# Fitting a nanobody to the helices and strand edge of BolA

This site on the cell division protein BolA, from unclassified Gammaproteobacteria, posed a problem of mixed chemistry. Its helices set nonpolar side chains among amides and charged groups, beside a strand with exposed backbone. A binder had to cover the oily parts without stripping the polar ones of hydrogen-bond partners.

The structures and binding outcomes here were all predicted computationally and have not been measured.

Target sequence: MQSLGTGDECTRVAMLQSPVFKGGGMDLAKLEIEMKDQLNADQVELALDGNRLSVLAVASCFSDLNRVKRQQKVYAFLNAFIADGTLHAVSIKALSPEELS

Starting nanobody: QVQLQESGGGSVQAGGSLTLSCAASGYIGVILMMGWFRQAPGKENEGVAAIDFVLDTTTYADSVKGRFTISRDNAKDTVYLRMNSLKPEDTAIYYCASIILDLDTDEASRYWGQGTQVTVSS

This is the structural model for those sequences.
């Protein structure tokens, strides 16, 4: 059984985000909580190695999105940190729950 | 090989205007953001303006709001920075920056252009 509304929530959350220039550091715990809440995700894991960030996000809304669209939705939470130089690179793994099974 | 090519720099008197452009090429994947950073002698690199290609939103440093305008053309590979009411403190090397998602590795990273000099004299 497919949910017809899952993609709309994922798209709507990402479209409310906009880039800003910021100074200073990034709060990983706050970012993880916000990403999990806004994506209604089963799982969000952030790992920071210096100025490179790895993201695992598992959300049912990704089932309706191709790989590029999934990347874009997750990136929308991170663009300000890449733009201001806090992060130099981001690696994103965005999966649906079915893809974990 | 990713290349960001800036143009449009030069010298102008205070109160004048310049428009910078930056064209991206040689990448495999999608552009997520393009924008401009600048570095004056003896100062830290600072963000000036950026466009988020996913949200189609713009961001400006407080020091340039109302004077600078960033835009992109419909082909999505070129951005422009229109700089009005220029001040001597805007003198810097202006670097184009882009965040590009590599579709082979699923990694987004930032790339830099070579820089273009903008000089504003009193």
């Amino acid at each position: 059984m497919q949910s017809l509304g899952t993609g709309d929530e994922c798209t709507r959350v990402a479209m409310l985000q906009s880039p800003v220039f910021k100074g200073g550091g990034m709060d990983l715990a706050k970012l993880e909580i916000e990403m999990k809440d806004q994506l209604n995700a089963d799982q969000v894991e952030l790992a920071l190695d210096g100025n490179r960030l790895s993201v695992l996000a598992v959300a049912s809304c990704f089932s309706d999105l191709n790989r590029v669209k999934r990347q874009q939705k997750v990136y929308a939470f991170l663009n300000a940190f890449i733009a201001d130089g806090t992060l130099h690179a981001v690696s994103i793994k965005a999966l649906s729950p079915e893809e974990l099974s | 090989q990713v290349q960001l090519q800036e143009s449009g720099g030069g010298s102008v008197q205070a109160g004048g205007s310049l428009t910078l452009s930056c064209a991206a090429s040689g990448y495999i994947g999608v552009i997520l953001m393009m924008g401009w950073f600048r570095q004056a002698p003896g100062k830290e690199n600072e963000g000036v303006a950026a466009i988020d290609f996913v949200l189609d939103t713009t961001t400006y440093a407080d020091s340039v709001k109302g004077r600078f305008t960033i835009s992109r053309d419909n082909a999505k590979d070129t951005v422009y920075l229109r700089m009005n009411s220029l001040k001597p403190e805007d003198t810097a090397i202006y670097y184009c920056a882009s965040i590009i998602l590599d579709l082979d590795t699923d990694e987004a990273s930032r790339y830099w252009g070579q820089g273009t000099q903008v000089t504003v004299s009193s």

Numbering runs sequentially along each chain, with no antibody scheme. In the starting model, the nanobody's CDR1 and CDR2 loops lay against a target helix and the loop around target Pro19, while CDR3 reached both the helices and the strand. Each mutant was made from the running best, initially this design, and compared with it.

## Threonine 59 to serine

Serine replaced Thr59 in CDR2, which had only grazed target Pro19, Val20 and Phe21. The calculation was indifferent, and the swap was not kept. Ser59 settled against Pro19, and the lost methyl group apparently mattered little.

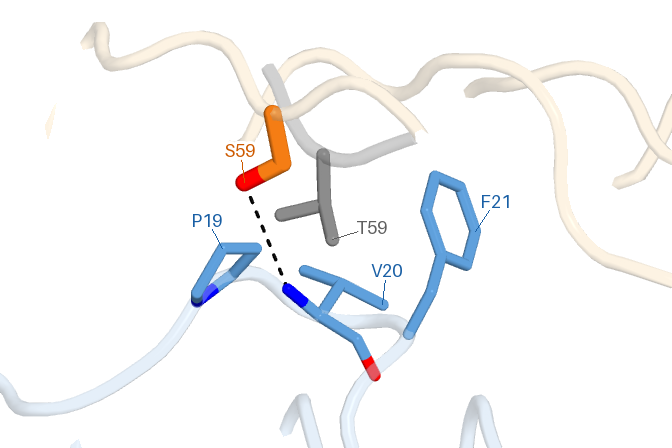
Threonine 59 to serine beside target Pro19, Val20 and Phe21, with the old side chain gray, the new one orange and target residues blue. The close-ups each come from a single predicted structure, whose polar contacts are dashed; the text counts only contacts that most of the models share.

## Leucine 32 to valine

Leu32 in CDR1, which rested on the ring of target Tyr75, was shortened to valine. The calculation disfavored the mutant and found no reliable pose for it. Valine may have been too short to reach the ring.

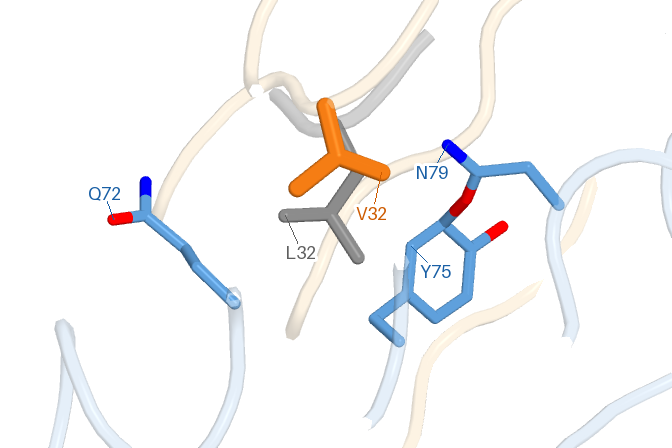
Leucine 32 to valine, with target Gln72, Tyr75 and Asn79.

## Leucine 32 to serine

The same leucine on target Tyr75 became a small, polar serine. This swap was also disfavored, and its placement was uncertain. Loss of nonpolar cover for the ring was a plausible cause.

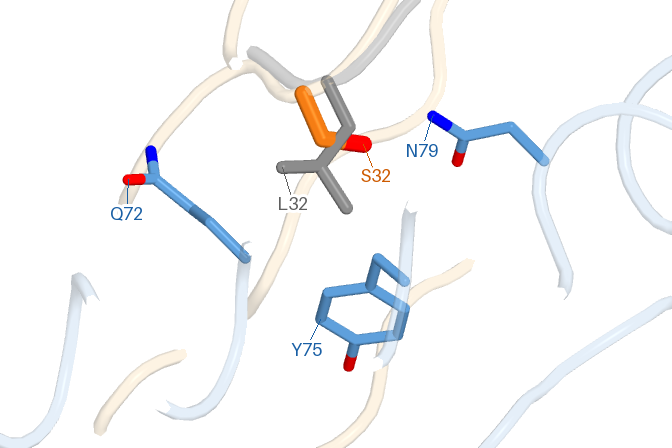
Leucine 32 to serine, with target Gln72, Tyr75 and Asn79.

## Valine 30 to proline, leucine 32 to tyrosine, leucine 103 to aspartate, serine 109 to glycine

In CDR1, Val30 had touched target Val68, and Leu32 target Tyr75. In CDR3, Leu103 had met Val68 and bonded through its backbone to target Arg67, while Ser109 skimmed target His88 and Ala89. The mutant came out about level and was set aside.

Binder Tyr32 still covered Tyr75, and Asp103 added a salt bridge to Arg67, but Pro30 only brushed Val68. Gains and losses may have cancelled.

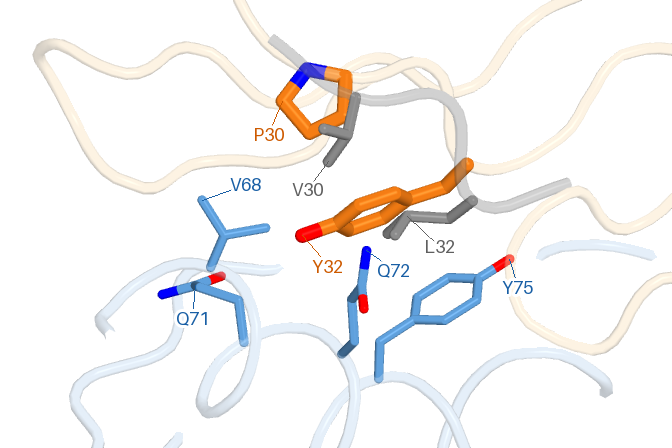
Leucine 32 to tyrosine and valine 30 to proline, with target Val68 and Tyr75.

## Threonine 57 to aspartate, isoleucine 99 to leucine, leucine 103 to asparagine, aspartate 106 to glycine

Thr57 in CDR2 had scarcely met target Ser18. In CDR3, Ile99 lay on target Tyr75, Ile82 and Ala83, and Leu103 by target Arg67 and Val68. Binder Asp106 formed a salt bridge with Arg67 and also contacted target Gln71 and Ile92.

The calculation strongly disfavored the combination and gave no dependable pose. Glycine could not keep the salt bridge, but no single swap could be blamed.

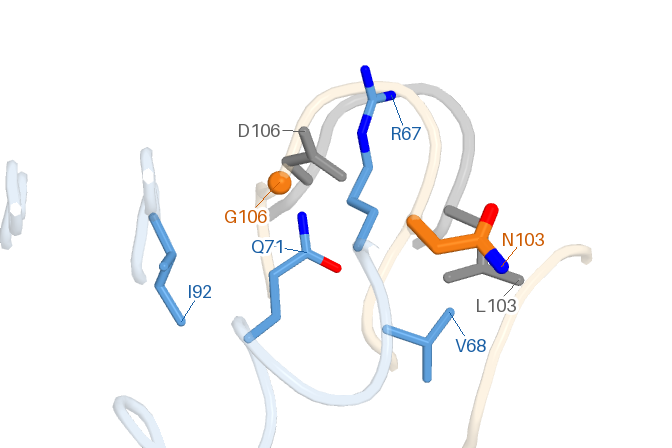
Aspartate 106 to glycine and leucine 103 to asparagine, with target Arg67, Val68, Gln71 and Ile92.

## Methionine 33 to tryptophan

Tryptophan replaced Met33 in CDR1, which had leaned on target Pro19. The swap was strongly favored by the calculation, and this mutant became the running best.

Trp33 lay instead against target Asn79 and Ala83. Its broad, rigid ring probably covered that helical surface well enough to outweigh the loss of a backbone hydrogen bond between binder Asp106 and target Ile92.

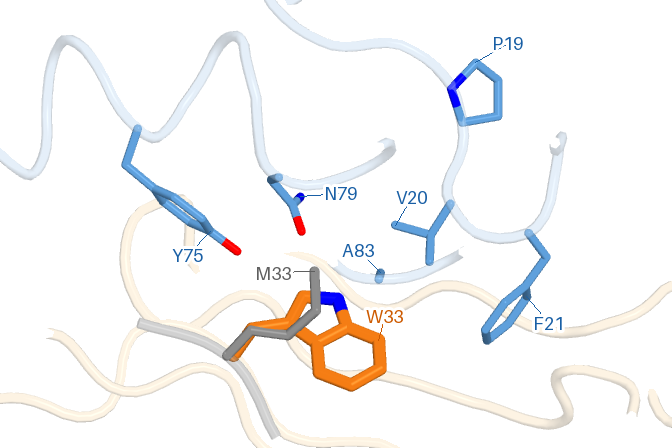
Methionine 33 to tryptophan, with target Pro19, Phe21, Asn79 and Ala83.

## Alanine 108 to glutamine

Ala108 in CDR3, paired backbone to backbone with target Val90, became glutamine. The calculation favored the swap, and it was carried forward.

Gln108 kept the pairing, lay against target Tyr75 and hydrogen-bonded to both the side chain and backbone of target Gln71. An amide can donate and accept hydrogen bonds, which likely let this residue tie the strand contact to the helix. Binder Asp52 also gained a hydrogen bond to Tyr75.

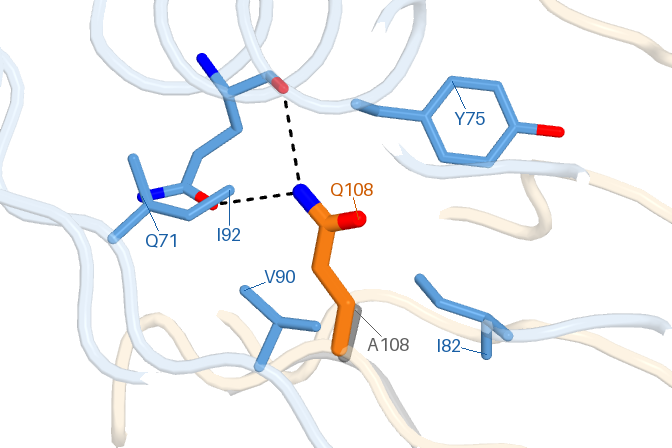
Alanine 108 to glutamine, with target Gln71, Tyr75 and Val90.

## Isoleucine 99 to phenylalanine, isoleucine 100 to arginine, serine 109 to lysine, arginine 110 to methionine

Within CDR3, Ile99 had touched target Tyr75, Ile82 and Ala83, and Arg110 had bonded to the backbone of target Ala83 and His88. Binder Ile100 and Ser109 made little or no contact. The set was favored by the calculation, and all four swaps joined the running best.

Phe99 spanned target Tyr75, Ile82 and Val90, while Met110 lay on Ile82 and His88 and kept the backbone bond to the latter. Binder Arg100 and Lys109 stayed peripheral. Fuller nonpolar cover around Ile82, now also reached by binder Trp33, may explain the gain, though no swap was tested alone.

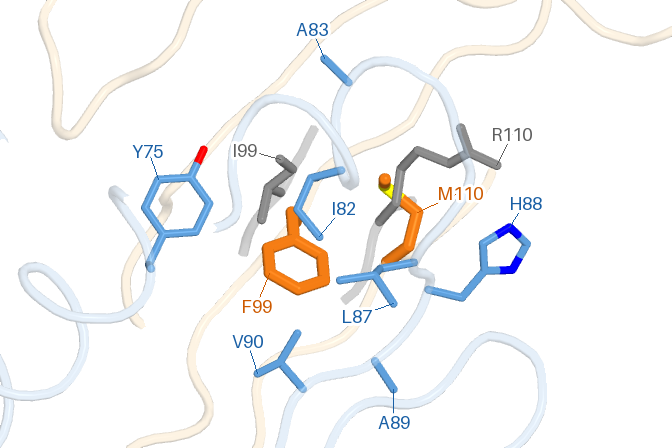
Isoleucine 99 to phenylalanine and arginine 110 to methionine, with target Tyr75, Ile82, His88 and Val90.

## Glutamate 107 to glutamine

Glu107 in CDR3, hydrogen-bonded to target Ser91, was exchanged for its amide. The calculation showed no real preference, so glutamate stayed. Gln107 kept the bond, suggesting that this contact did not need a charge.

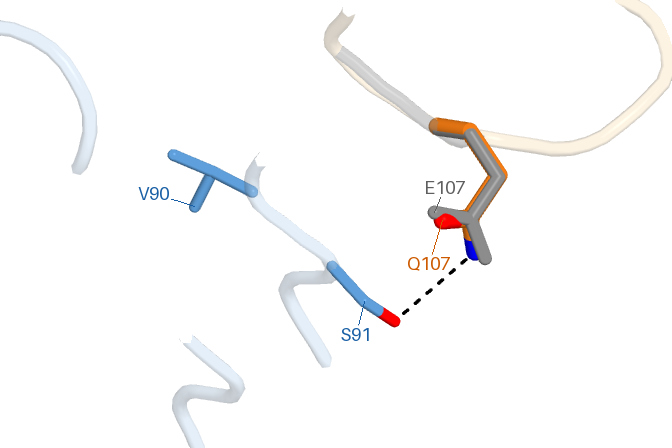
Glutamate 107 to glutamine, with target Val90 and Ser91.

## Valine 54 to methionine

Val54 in CDR2, seated against target Gln72 and Tyr75, was lengthened to methionine. The calculation disfavored it. Met54 touched the same residues, but packing was lost between binder Leu55 and target Asn79, and between binder Gln108 and target Val90. The longer chain may have nudged the surfaces apart.

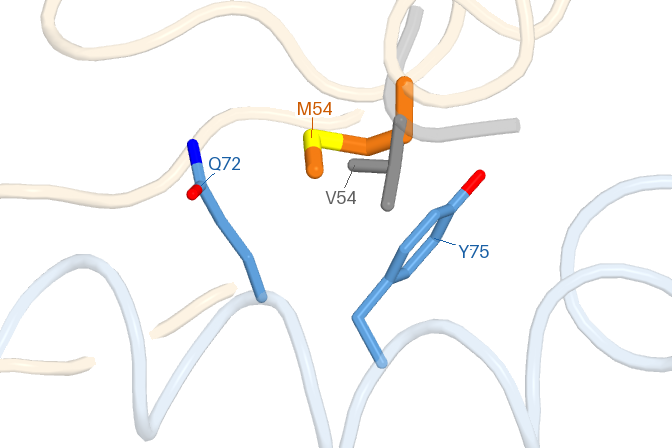
Valine 54 to methionine, with target Gln72 and Tyr75.

## Threonine 59 to isoleucine

Binder Thr59, by now resting on target Phe21, became isoleucine. This mutant was strongly disfavored. Ile59 touched both target Pro19 and Phe21, while binder Leu55 left target Asn79, changes that hardly explained so large a drop. Since serine had been tolerated earlier, small size or a hydroxyl may matter here.

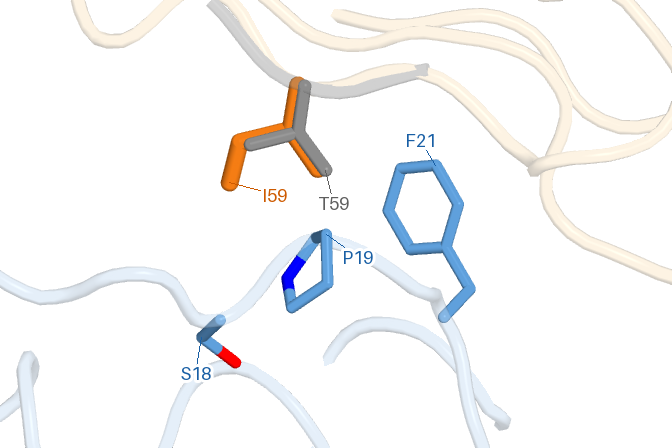
Threonine 59 to isoleucine near target Ser18, Pro19 and Phe21, with the old binder laid onto the new pose.

## Aspartate 52 to histidine, leucine 55 to histidine, leucine 101 to tyrosine, glutamate 107 to histidine

In CDR2, Asp52 had hydrogen-bonded to target Tyr75 and Asn79, and Leu55 lay on the latter. In CDR3, Leu101 covered target Val68 and Gln71, and Glu107 bonded to target Ser91. The calculation strongly disfavored the mutant and could not place it reliably. The new rings may have crowded the interface, but their effects could not be separated.

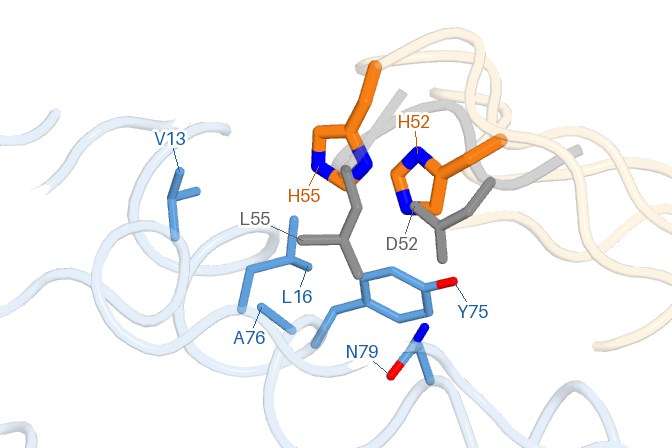
Aspartate 52 to histidine and leucine 55 to histidine, laid onto the earlier pose near target Tyr75, Ala76 and Asn79.

## Valine 54 to alanine

Binder Val54, on target Gln72 and Tyr75, was trimmed to alanine. The swap was disfavored by the calculation. Ala54 kept Tyr75 but no longer reached Gln72. Together with the methionine result, this suggested a space suited to a side chain of about valine's size.

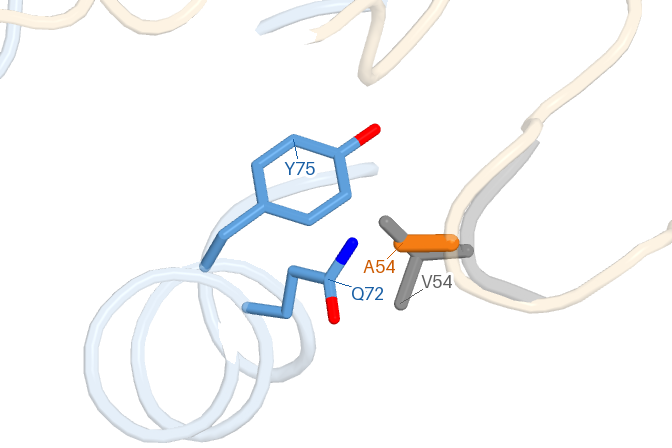
Valine 54 to alanine, with target Gln72 and Tyr75.

## Glutamine 108 to phenylalanine

Phenylalanine replaced binder Gln108, which had hydrogen-bonded to target Gln71 and paired with target Val90. The calculation strongly disfavored the change. Phe108 kept the backbone pairing and touched target Gln71, Tyr75, Val90 and Ile92, but the hydrogen bonds to Gln71 were gone. Wider packing apparently could not make up for leaving those polar groups without their partner.

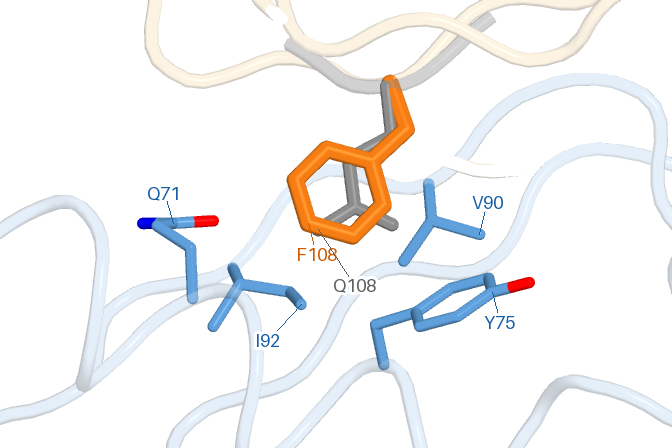
Glutamine 108 to phenylalanine, with target Gln71, Tyr75, Val90 and Ile92.

## Aspartate 52 to glycine

Binder Asp52, the hydrogen-bond partner of target Tyr75 and Asn79, became glycine. The mutant was strongly disfavored, and no trustworthy pose emerged. Removing the carboxylate probably cost a polar anchor, and glycine may also have loosened CDR2.

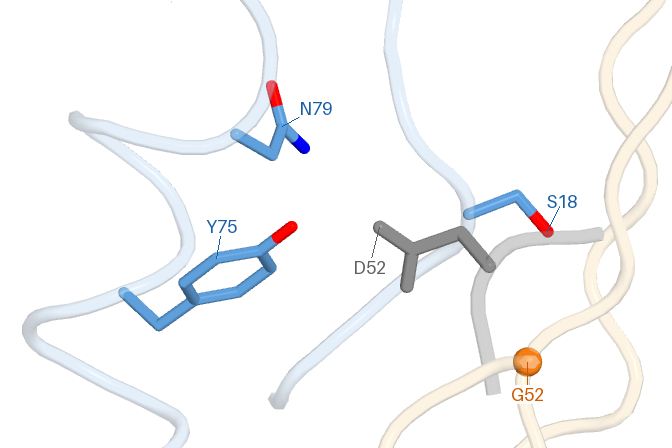
Aspartate 52 to glycine, with target Ser18, Tyr75 and Asn79.

## Threonine 57 to proline, phenylalanine 99 to isoleucine, leucine 103 to methionine, methionine 110 to tyrosine

Binder Phe99 and Met110 had shared the patch around target Ile82. Binder Leu103 bonded through its backbone to target Arg67, and binder Thr57 had no lasting contact. The calculation strongly disfavored this set and left its pose unresolved. Disturbed packing at Ile82 or a proline-distorted CDR2 could each have contributed.

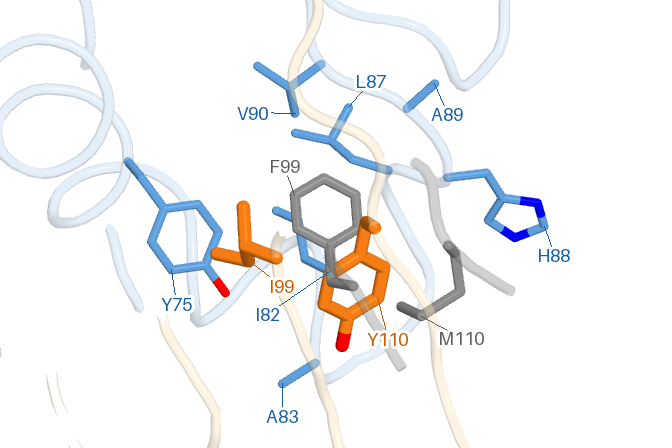
Methionine 110 to tyrosine and phenylalanine 99 to isoleucine, with target Tyr75, Ile82, His88 and Val90.

## Leucine 32 to isoleucine, leucine 55 to methionine, leucine 101 to valine, leucine 103 to isoleucine

These binder leucines had lined the target helix: Leu32 at Tyr75, Leu55 at Asn79, Leu101 at Val68 and Gln71, and Leu103 at Arg67. The mutant was strongly disfavored by the calculation, with no credible placement. Every replacement was nonpolar, so shape and branching seemed to matter at one or more of these positions.

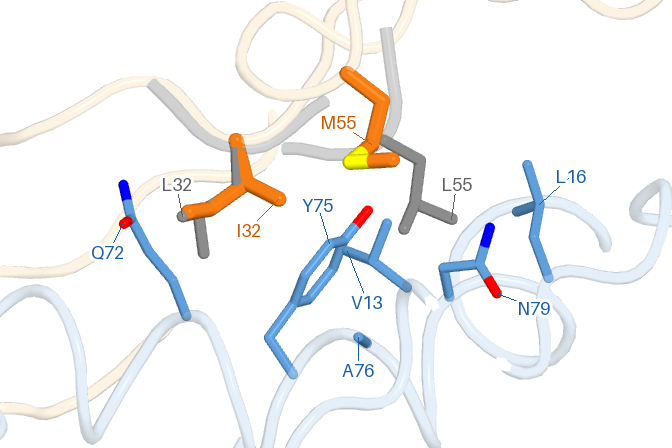
Leucine 55 to methionine and leucine 32 to isoleucine, laid onto the earlier pose near target Gln72, Tyr75 and Asn79.

## Aspartate 52 to glutamate

Binder Asp52, bonded to target Tyr75 and Asn79, was extended by one methylene. The calculation strongly disfavored the swap. Glu52 touched both residues but hydrogen-bonded to neither, and binder Ala50, Val54 and Leu55 each lost packing. With the charge unchanged, the position of the carboxylate was probably what counted.

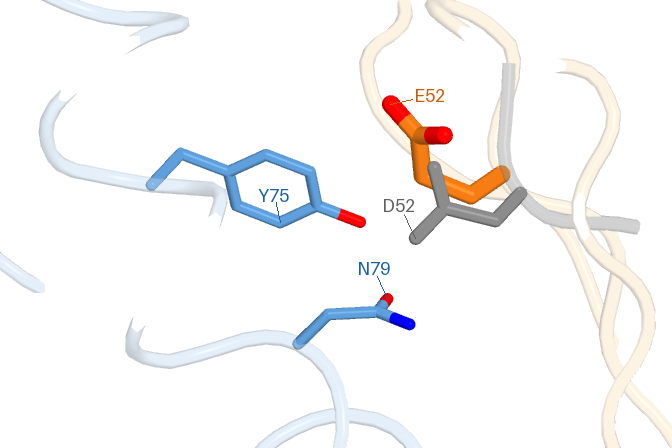
Aspartate 52 to glutamate, with target Tyr75 and Asn79.

## Tryptophan 33 to arginine, phenylalanine 99 to arginine, arginine 100 to isoleucine, glutamate 107 to valine

Binder Trp33 and Phe99 had covered target Ile82 and its neighbors, binder Glu107 had bonded to target Ser91, and binder Arg100 had no steady partner. The calculation strongly disfavored the mutant and settled on no clear pose. Charged side chains on a nonpolar patch were a likely cost, though the swaps were not separated.

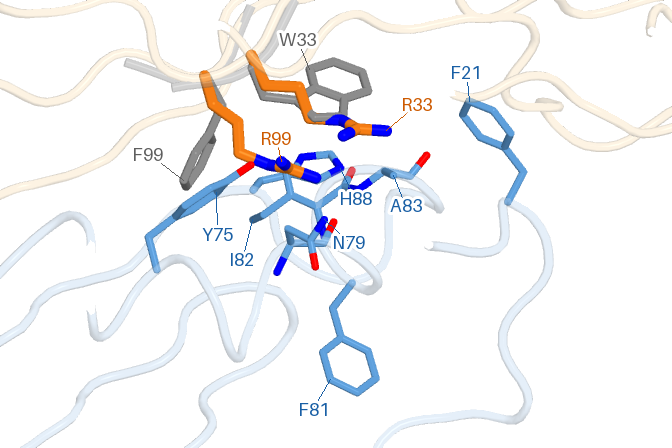
Phenylalanine 99 to arginine and tryptophan 33 to arginine, laid onto the earlier pose near target Tyr75, Ile82 and Ala83.

## The swaps carried forward

The best design overall combined methionine 33 to tryptophan, alanine 108 to glutamine, isoleucine 99 to phenylalanine, isoleucine 100 to arginine, serine 109 to lysine and arginine 110 to methionine. The calculation strongly favored it over the start and predicted its interface with confidence.

Final sequence: QVQLQESGGGSVQAGGSLTLSCAASGYIGVILWMGWFRQAPGKENEGVAAIDFVLDTTTYADSVKGRFTISRDNAKDTVYLRMNSLKPEDTAIYYCASFRLDLDTDEQKMYWGQGTQVTVSS

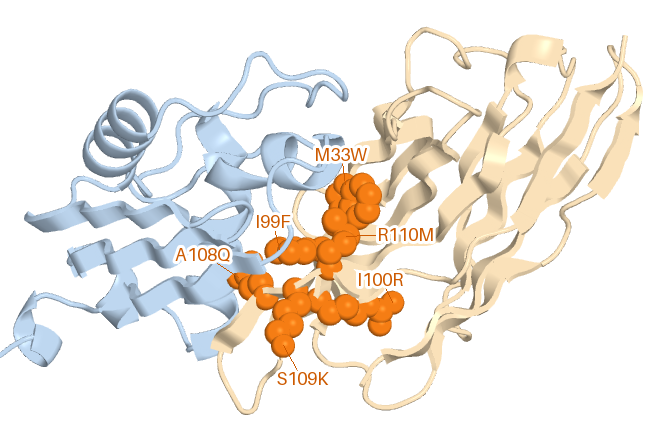
The whole final complex, with the target pale blue, the binder pale orange and side chains that differ from the start as orange spheres.

The predictions favored broad nonpolar cover around target Ile82, supplied by binder Trp33, Phe99 and Met110, of which only the tryptophan was tested alone. Along the helix they favored precisely placed polar groups: binder Asp52 for target Tyr75 and Asn79, and binder Gln108 for target Gln71. Around these, the preferred binder side chains were one with leucine's reach at 32, valine at 54 and a small hydroxyl-bearing residue at 59.

The favored design also retained backbone pairing from binder positions 108 and 110 to target Val90 and His88, and a salt bridge from binder Asp106 to target Arg67. At binder position 107, either an acid or an amide served target Ser91.

The predictions argued against shrinking binder position 32, resizing 52 or 54, placing isoleucine at 59 or trading the amide at 108 for a nonpolar ring. Less directly, they also argued against bringing charge onto the patch around target Ile82.